The surface covered by this binder is mostly helical: a greasy patch of alanine, methionine, leucine, isoleucine and tyrosine, bordered by acidic and basic side chains and a short loop. It belongs to an antibiotic biosynthesis monooxygenase from a Desulfobacterales bacterium. Everything reported here, the structures as well as the verdicts on binding, is computed by a model and has not been measured at the bench.

Target sequence: MAAKILIKRQFSEGQAGEIFSLLNKLRTKARNQQGYITGETLQEHNNPQKKLVIGTWEHIDNWFTWKESTERRQLEAMLEIYQEGPTEYGEYVSVSK

Starting binder sequence: MSQEEEIKDLEEFAEFLLQILKMLKREASDDEEFEKAAEKLIDDVEDVLEAIKSVNSSKQAGKILKILEEISADIKALNRKIRRKRRR

The binder is an 88-residue minibinder of three helices, and helices 1 and 3 face the target. From helix 1, F13 and F16 sit on the target's Q74, A77, M78, L22 and Y82, and I20 also reaches Y82. From helix 3, L65 covers T70 and Q74, I75 covers I81, E69 pairs with R73, and K76 pairs with E80. Binder D9 lies close to target E71, a meeting of like charges. Each candidate below is compared with the parent, the best design up to that point.

The first candidate carries V48A. V48 lies on helix 2 and has no steady contact with the target. For V48A, binding to the target is predicted to be higher, and the candidate becomes the parent. A48 touches nothing on the target either. The only recorded change is that D9 no longer sits steadily beside E71, so the contacts give no firm explanation.

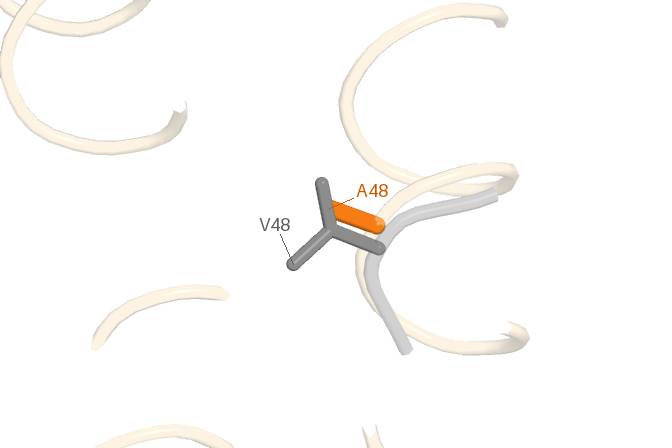
Close-up of V48A, with the old side chain in gray and the new one in orange; no target residue, which would be blue, is close enough to be drawn. In every panel, a dashed line is a polar contact in that particular model; some don't hold up in repeat predictions, and the text doesn't count them.

The substitution E69A is on helix 3, where the parent's E69 forms a salt bridge with target R73. Bottom line on E69A: poorer binding is predicted, and the parent stays. A69 has no steady contact. Binder E12 gains a salt bridge with target K25, but K76 loses its own with E80. The likely reason is charge: alanine offers R73 nothing to pair with.

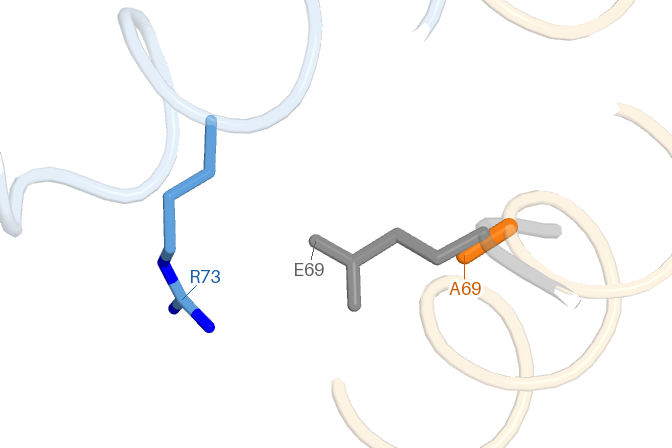
Close-up of E69A, with R73 of the target drawn.

One helical turn earlier, L65D replaces a leucine that packs against target T70, R73 and Q74. The L65D variant, modelled in complex with the target, is seemingly a far weaker binder, and it is set aside. The model no longer settles on a placement for the binder, so no new contacts can be read with trust. A buried negative charge probably costs more here than its neighbors repay, even with R73 close by.

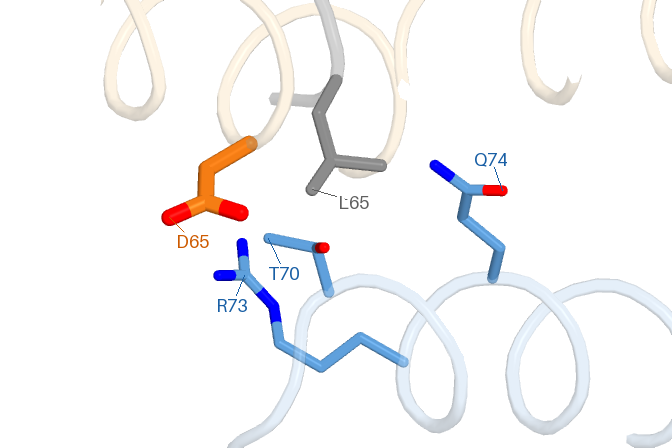
Close-up of L65D, laid onto the earlier design's pose, with T70, R73 and Q74 of the target drawn.

L65V tries a milder change at the same position, shortening the side chain that covers T70, R73 and Q74. For L65V, binding to the target is predicted to be much lower, and the parent is kept. V65 still packs against all three residues, while K76 loses its salt bridge with E80. That lost charge pair may contribute, but the contacts don't account for so large a drop.

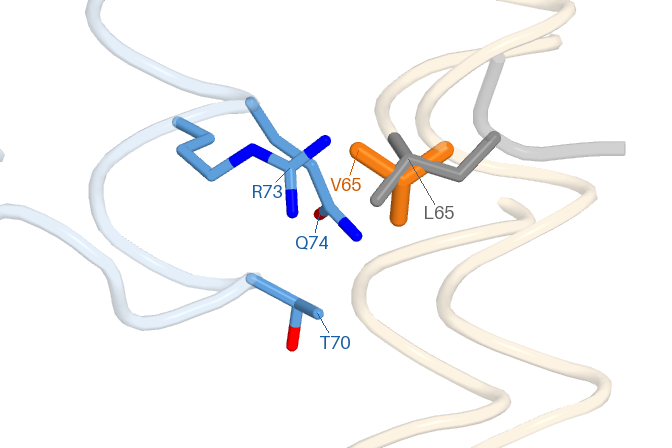
Close-up of L65V, with T70, R73 and Q74 of the target drawn.

The next candidate joins two substitutions on helix 1, E4P/L24R. Neither E4 nor L24 has a steady contact with the target. Bottom line on E4P/L24R: improved binding is predicted, and both changes pass into the new parent. P4 and R24 remain clear of the target. Elsewhere, F16 reaches I81 and R87 forms a salt bridge with E84, while S72, K76 and R83 lose hydrogen bonds to the backbone of A77, G85 and E13. With gains and losses mixed, neither the cause nor the share of each substitution can be assigned.

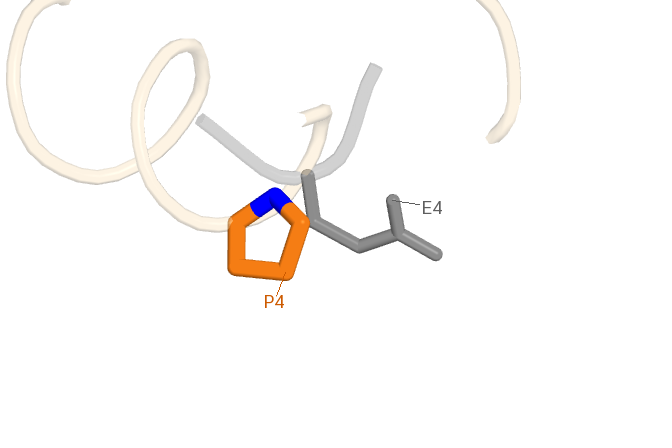
Close-up of E4P; no target residue is close enough to be drawn.

S72L is on helix 3, where S72 makes only light contact with target A77 and I81. The S72L variant, modelled in complex with the target, is seemingly a much weaker binder, and the parent stands. The model finds no placement it can trust. Size is the probable trouble: a leucine may need more room than this close approach allows.

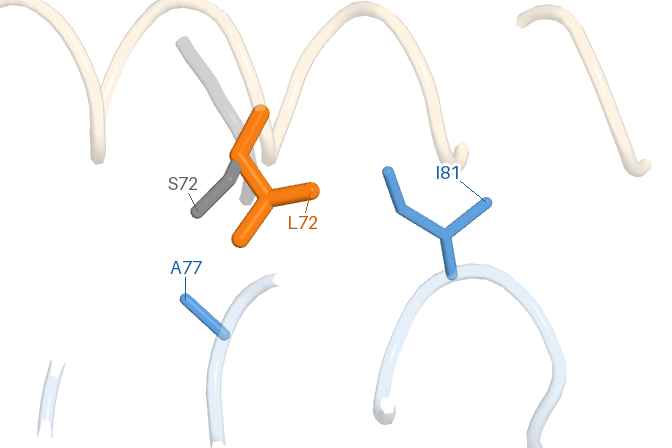
Close-up of S72L, with A77 and I81 of the target drawn.

L10E/N79M changes both target-facing helices. In the parent, L10 grazes Q74, and the N79 side chain hydrogen-bonds to the backbone of I81. For L10E/N79M, binding to the target is predicted to be far lower, and neither change is kept. Again no reliable placement emerges. Glutamate adds a charge and methionine cannot replace the hydrogen bond, so either could do harm, and the pair doesn't show which matters more.

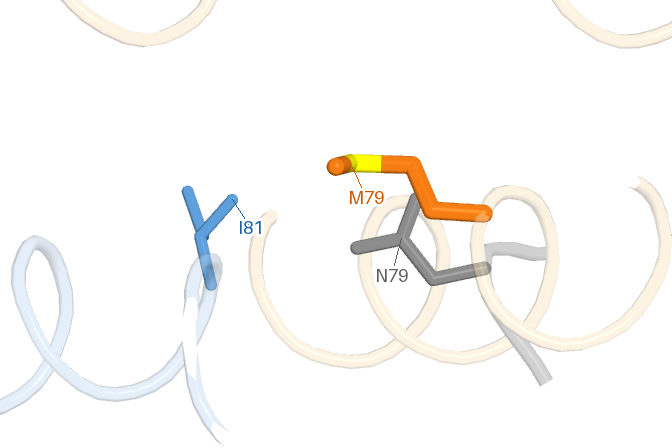
Close-up of N79M, with I81 of the target drawn.

I20V/L65A trims two greasy side chains. I20 packs on target I81 and Y82, and L65 on T70 and Q74. Bottom line on I20V/L65A: binding is predicted to be about unaffected, so the parent remains. V20 and A65 keep only light contact with the same residues, and R87 loses its salt bridge with E84. The smaller side chains seem tolerable together, though one effect could be masking another.

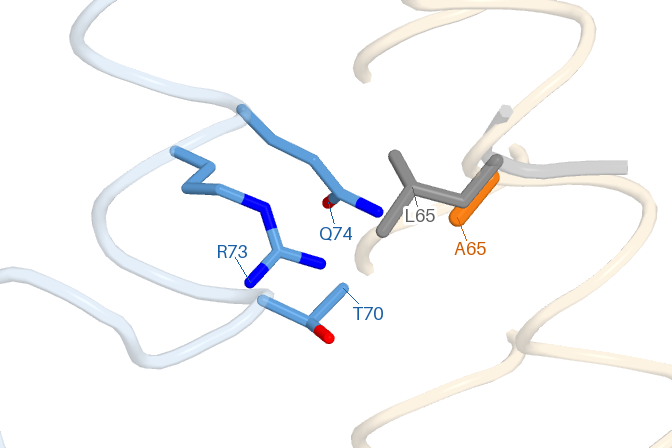
Close-up of L65A, with T70, R73 and Q74 of the target drawn.

F13H works on an aromatic side chain of helix 1 that packs on target Q74, A77 and M78. The F13H variant, modelled in complex with the target, is seemingly a weaker binder, and the parent is retained. H13 holds on to Q74 and M78 but gives up A77. S72 now packs on A77 and I81, and K76 on Q83, while F16 loses I81 and I20 loses Y82. Histidine is also a ring, but a more polar one, which probably suits this greasy patch less well.

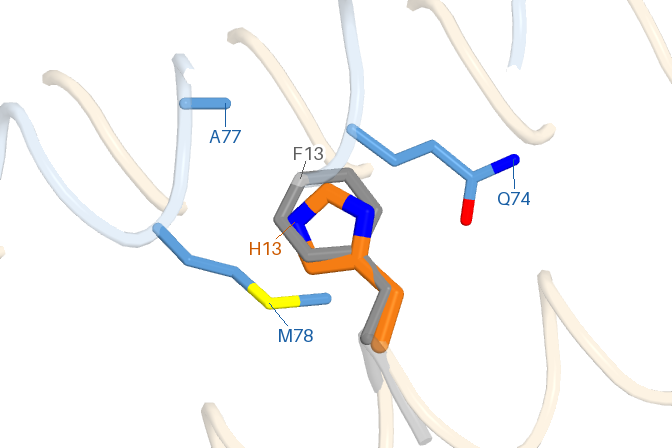
Close-up of F13H, with Q74, A77 and M78 of the target drawn.

L10Q/L65Y puts a polar side chain where L10 grazes Q74, and a large aromatic one where L65 packs on T70 and Q74. For L10Q/L65Y, binding to the target is predicted to be lower, and the parent holds. Q10 still grazes Q74, and Y65 covers T70, Q74 and also R73. The contacts are, if anything, fuller, so they don't explain the loss, nor can it be pinned on one substitution.

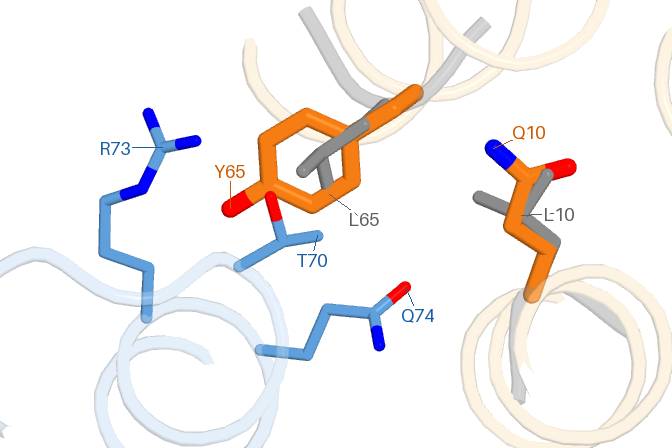
Close-up of L65Y and L10Q, with T70, R73 and Q74 of the target drawn.

L10R/E69D gives L10, with its light touch on Q74, a positive charge, and shortens E69, the partner of target R73, while keeping its charge. Bottom line on L10R/E69D: much poorer binding is predicted, and neither change is carried forward. The binder is placed differently on the target, and neither R10 nor D69 has a steady contact. The R73 salt bridge is gone, but with two substitutions and a shifted pose, the blame can't be divided.

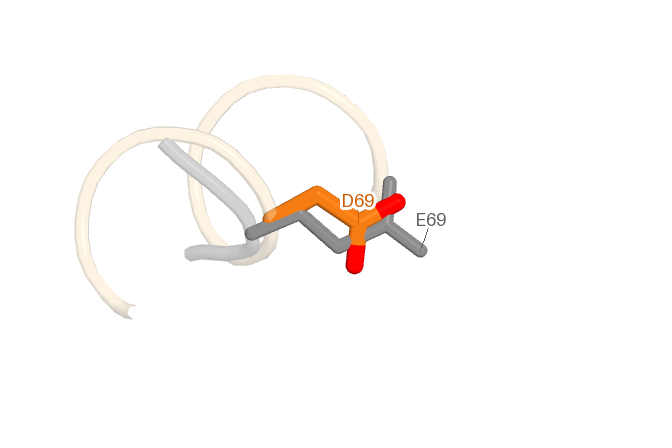
Close-up of E69D, with the old binder laid onto the new pose; no target residue is close enough to be drawn.

M1Q/S72A pairs a change at the start of the chain, where M1 packs on target E71, with one on helix 3, where S72 lightly touches A77 and I81. The M1Q/S72A variant, modelled in complex with the target, is seemingly a stronger binder, and it becomes the parent. Q1 only grazes T70 and E71, whereas A72 packs on A77 and I81. K76 gains packing on G85 and a hydrogen bond to its backbone; contacts from F16 to I81, I20 to Y82 and R87 to E84 are lost. A small nonpolar side chain plausibly suits A77 and I81, but M1Q was not tested apart from it.

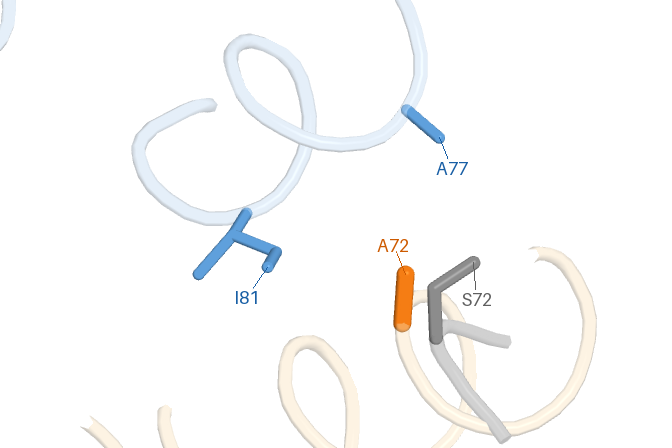
Close-up of S72A, with A77 and I81 of the target drawn.

D9L removes the like charge that D9 holds close to target E71. For D9L, binding to the target is predicted to be lower, and the parent keeps its aspartate. L9 packs on E71, its backbone hydrogen-bonds to Q74, and R83 packs on S12. Despite these additions, relieving the repulsion doesn't pay; a greasy side chain against a charged glutamate is probably a poor match.

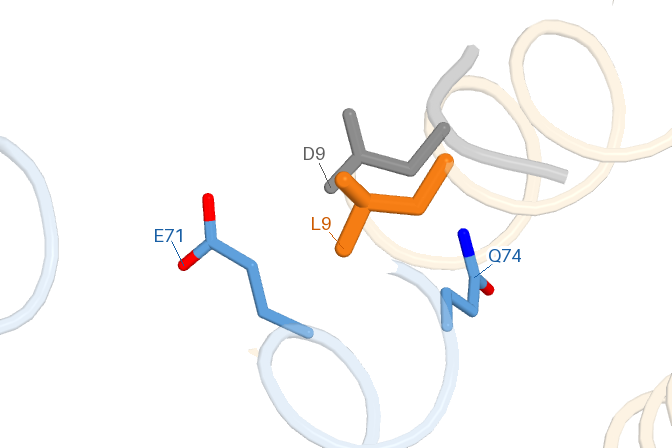
Close-up of D9L, with E71 and Q74 of the target drawn.

I20A/I75S alters two isoleucines, one on helix 1 and one on helix 3, that both pack on target I81. Bottom line on I20A/I75S: far poorer binding is predicted, and the parent is unchanged. A20 barely meets Y82, while S75 still packs on I81. F16 gains I81 and R83 gains S12, but L65 loses R73. Less greasy surface around I81 is the likely cost, though the pair doesn't say which isoleucine matters more.

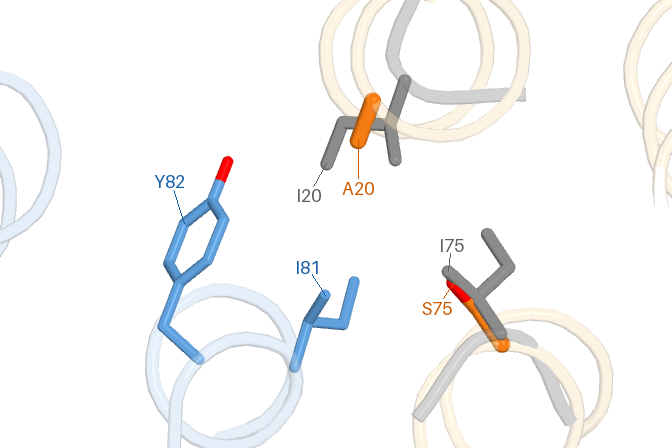
Close-up of I20A and I75S, with I81 and Y82 of the target drawn.

D9L/I75S combines the leucine beside target E71 with a serine in place of I75, which packs on I81. The D9L/I75S variant, modelled in complex with the target, is seemingly a far weaker binder, and it goes no further. L9 packs on E71, but S75 only grazes I81. F16 gains I81 and K76 gains a hydrogen bond to the backbone of E80, while K76 loses its salt bridge with E80, and A72 loses A77 and I81. D9L alone brought a smaller predicted loss, so the polar serine probably adds to the harm.

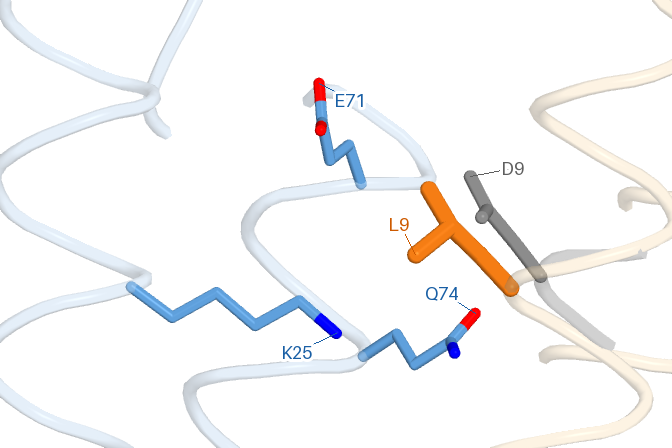
Close-up of D9L, with K25, E71 and Q74 of the target drawn.

L10A/F13L shortens L10, which grazes target Q74, and swaps the F13 ring on Q74, A77 and M78 for a branched chain. For L10A/F13L, binding to the target is predicted to be lower, and the parent stays. A10 touches nothing, yet L13 still packs on all three residues. E6 and D9 now pack on T70, and D9 also hydrogen-bonds to it; I20 and K76 lose their packing on I81, and A72 loses A77. The lost aromatic ring may matter, but L10A could share the blame.

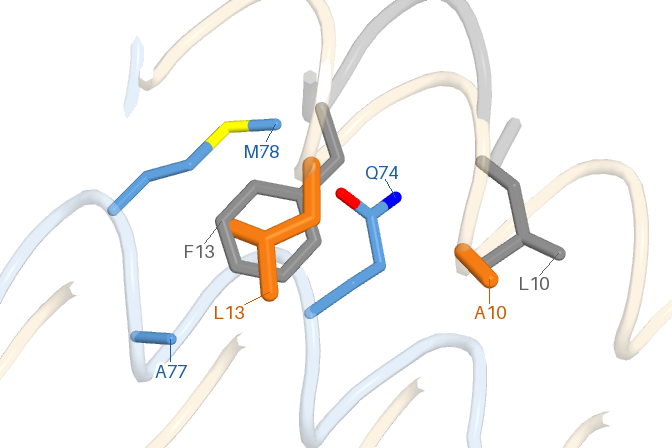
Close-up of F13L and L10A, with Q74, A77 and M78 of the target drawn.

I20A/L65Q revisits two positions: I20, packed on target I81, and L65, packed on T70, R73 and Q74. Bottom line on I20A/L65Q: binding is predicted to be roughly unaffected, and the parent is not replaced. A20 grazes Y82. Q65 packs on T70 and Q74 and hydrogen-bonds to Q74. F16 reaches E18, R83 reaches S12, and R87 pairs with E84. An uncharged polar side chain that can bond with Q74 may offset what is lost, so I20A need not be harmless by itself.

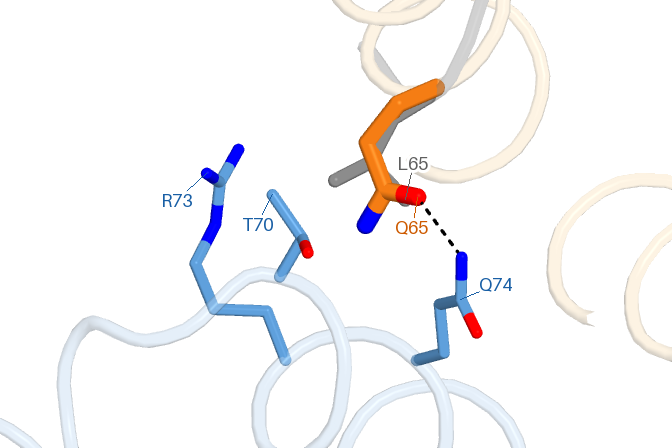
Close-up of L65Q, with T70, R73 and Q74 of the target drawn.

L10N tests the position that grazes target Q74 with a single polar substitution. The L10N variant, modelled in complex with the target, is seemingly a much weaker binder, and the parent is kept. N10 does gain a hydrogen bond to Q74. That bond evidently doesn't repay the loss of a greasy side chain, whose value here may lie partly within the binder itself.

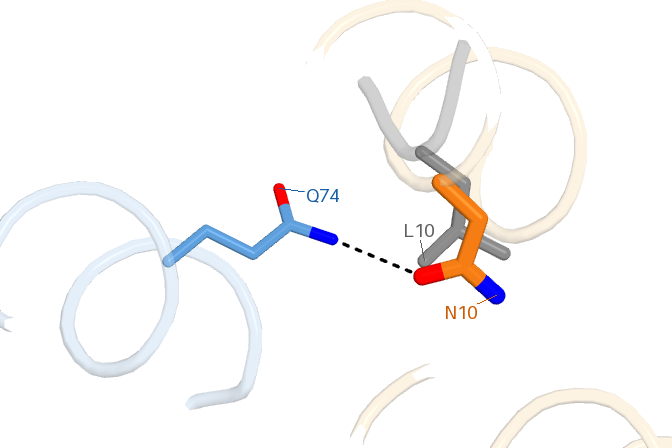
Close-up of L10N, with Q74 of the target drawn.

The overall best is therefore the parent that arose with M1Q/S72A. It differs from the start by V48A, E4P, L24R, M1Q and S72A, and its predicted binding is far better than that of the starting design.

Final binder sequence: QSQPEEIKDLEEFAEFLLQILKMRKREASDDEEFEKAAEKLIDDVEDALEAIKSVNSSKQAGKILKILEEIAADIKALNRKIRRKRRR

In its modelled complex, F13 and F16 cover target Q74, A77, M78, L22 and Y82, while I20, A72 and I75 gather on I81. E69 pairs with R73, K76 with E80, and R83 with E84. Three of the five substitutions, V48A, E4P and L24R, are at positions with no steady contact, a reminder that predicted gains needn't come from new contacts.

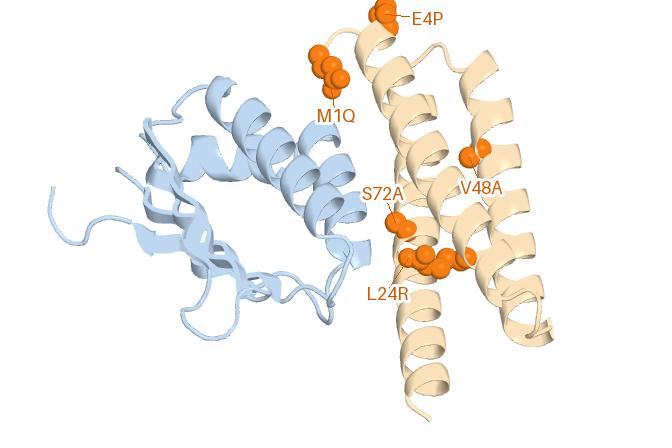
The whole final complex, with the target in pale blue, the binder in pale orange and the side chains that differ from the start as orange spheres.

What this target wants, as far as the predictions favor anything, is a greasy core with well-placed charges around it. Over Q74, A77 and M78, position 13 favors phenylalanine: histidine is predicted to be worse, and so is leucine, though that came with L10A. Position 10 favors leucine despite its light contact, since every candidate that changed it fared worse, and L10N did so alone. Against I81, position 75 should probably stay greasy, as both candidates with serine there fell far, each with a partner. Position 20 looks more forgiving, with valine and alanine each tolerated in one pairing.

Position 72, close to A77 and I81, needs a small side chain. Alanine appears in an improved pair, while leucine is strongly disfavored. Position 69 calls for glutamate to meet R73; alanine is worse, and the shorter aspartate failed in a pair that also changed the pose. K76 suits E80 and the nearby loop, though it was never substituted. N79 likewise offers a hydrogen bond to the backbone of I81, and its only replacement was in a failed pair.

Position 65 resists a simple rule. Aspartate and valine are strongly disfavored, and tyrosine did poorly in a pair, yet alanine and glutamine were tolerated in others, so neither size nor greasiness alone decides it. At position 9, trading aspartate for leucine to escape E71 is not favored. The things to avoid, then, are a negative charge at position 65, bulk at position 72, polar replacements at position 10, and the assumption that one added contact makes up for a poorly matched side chain.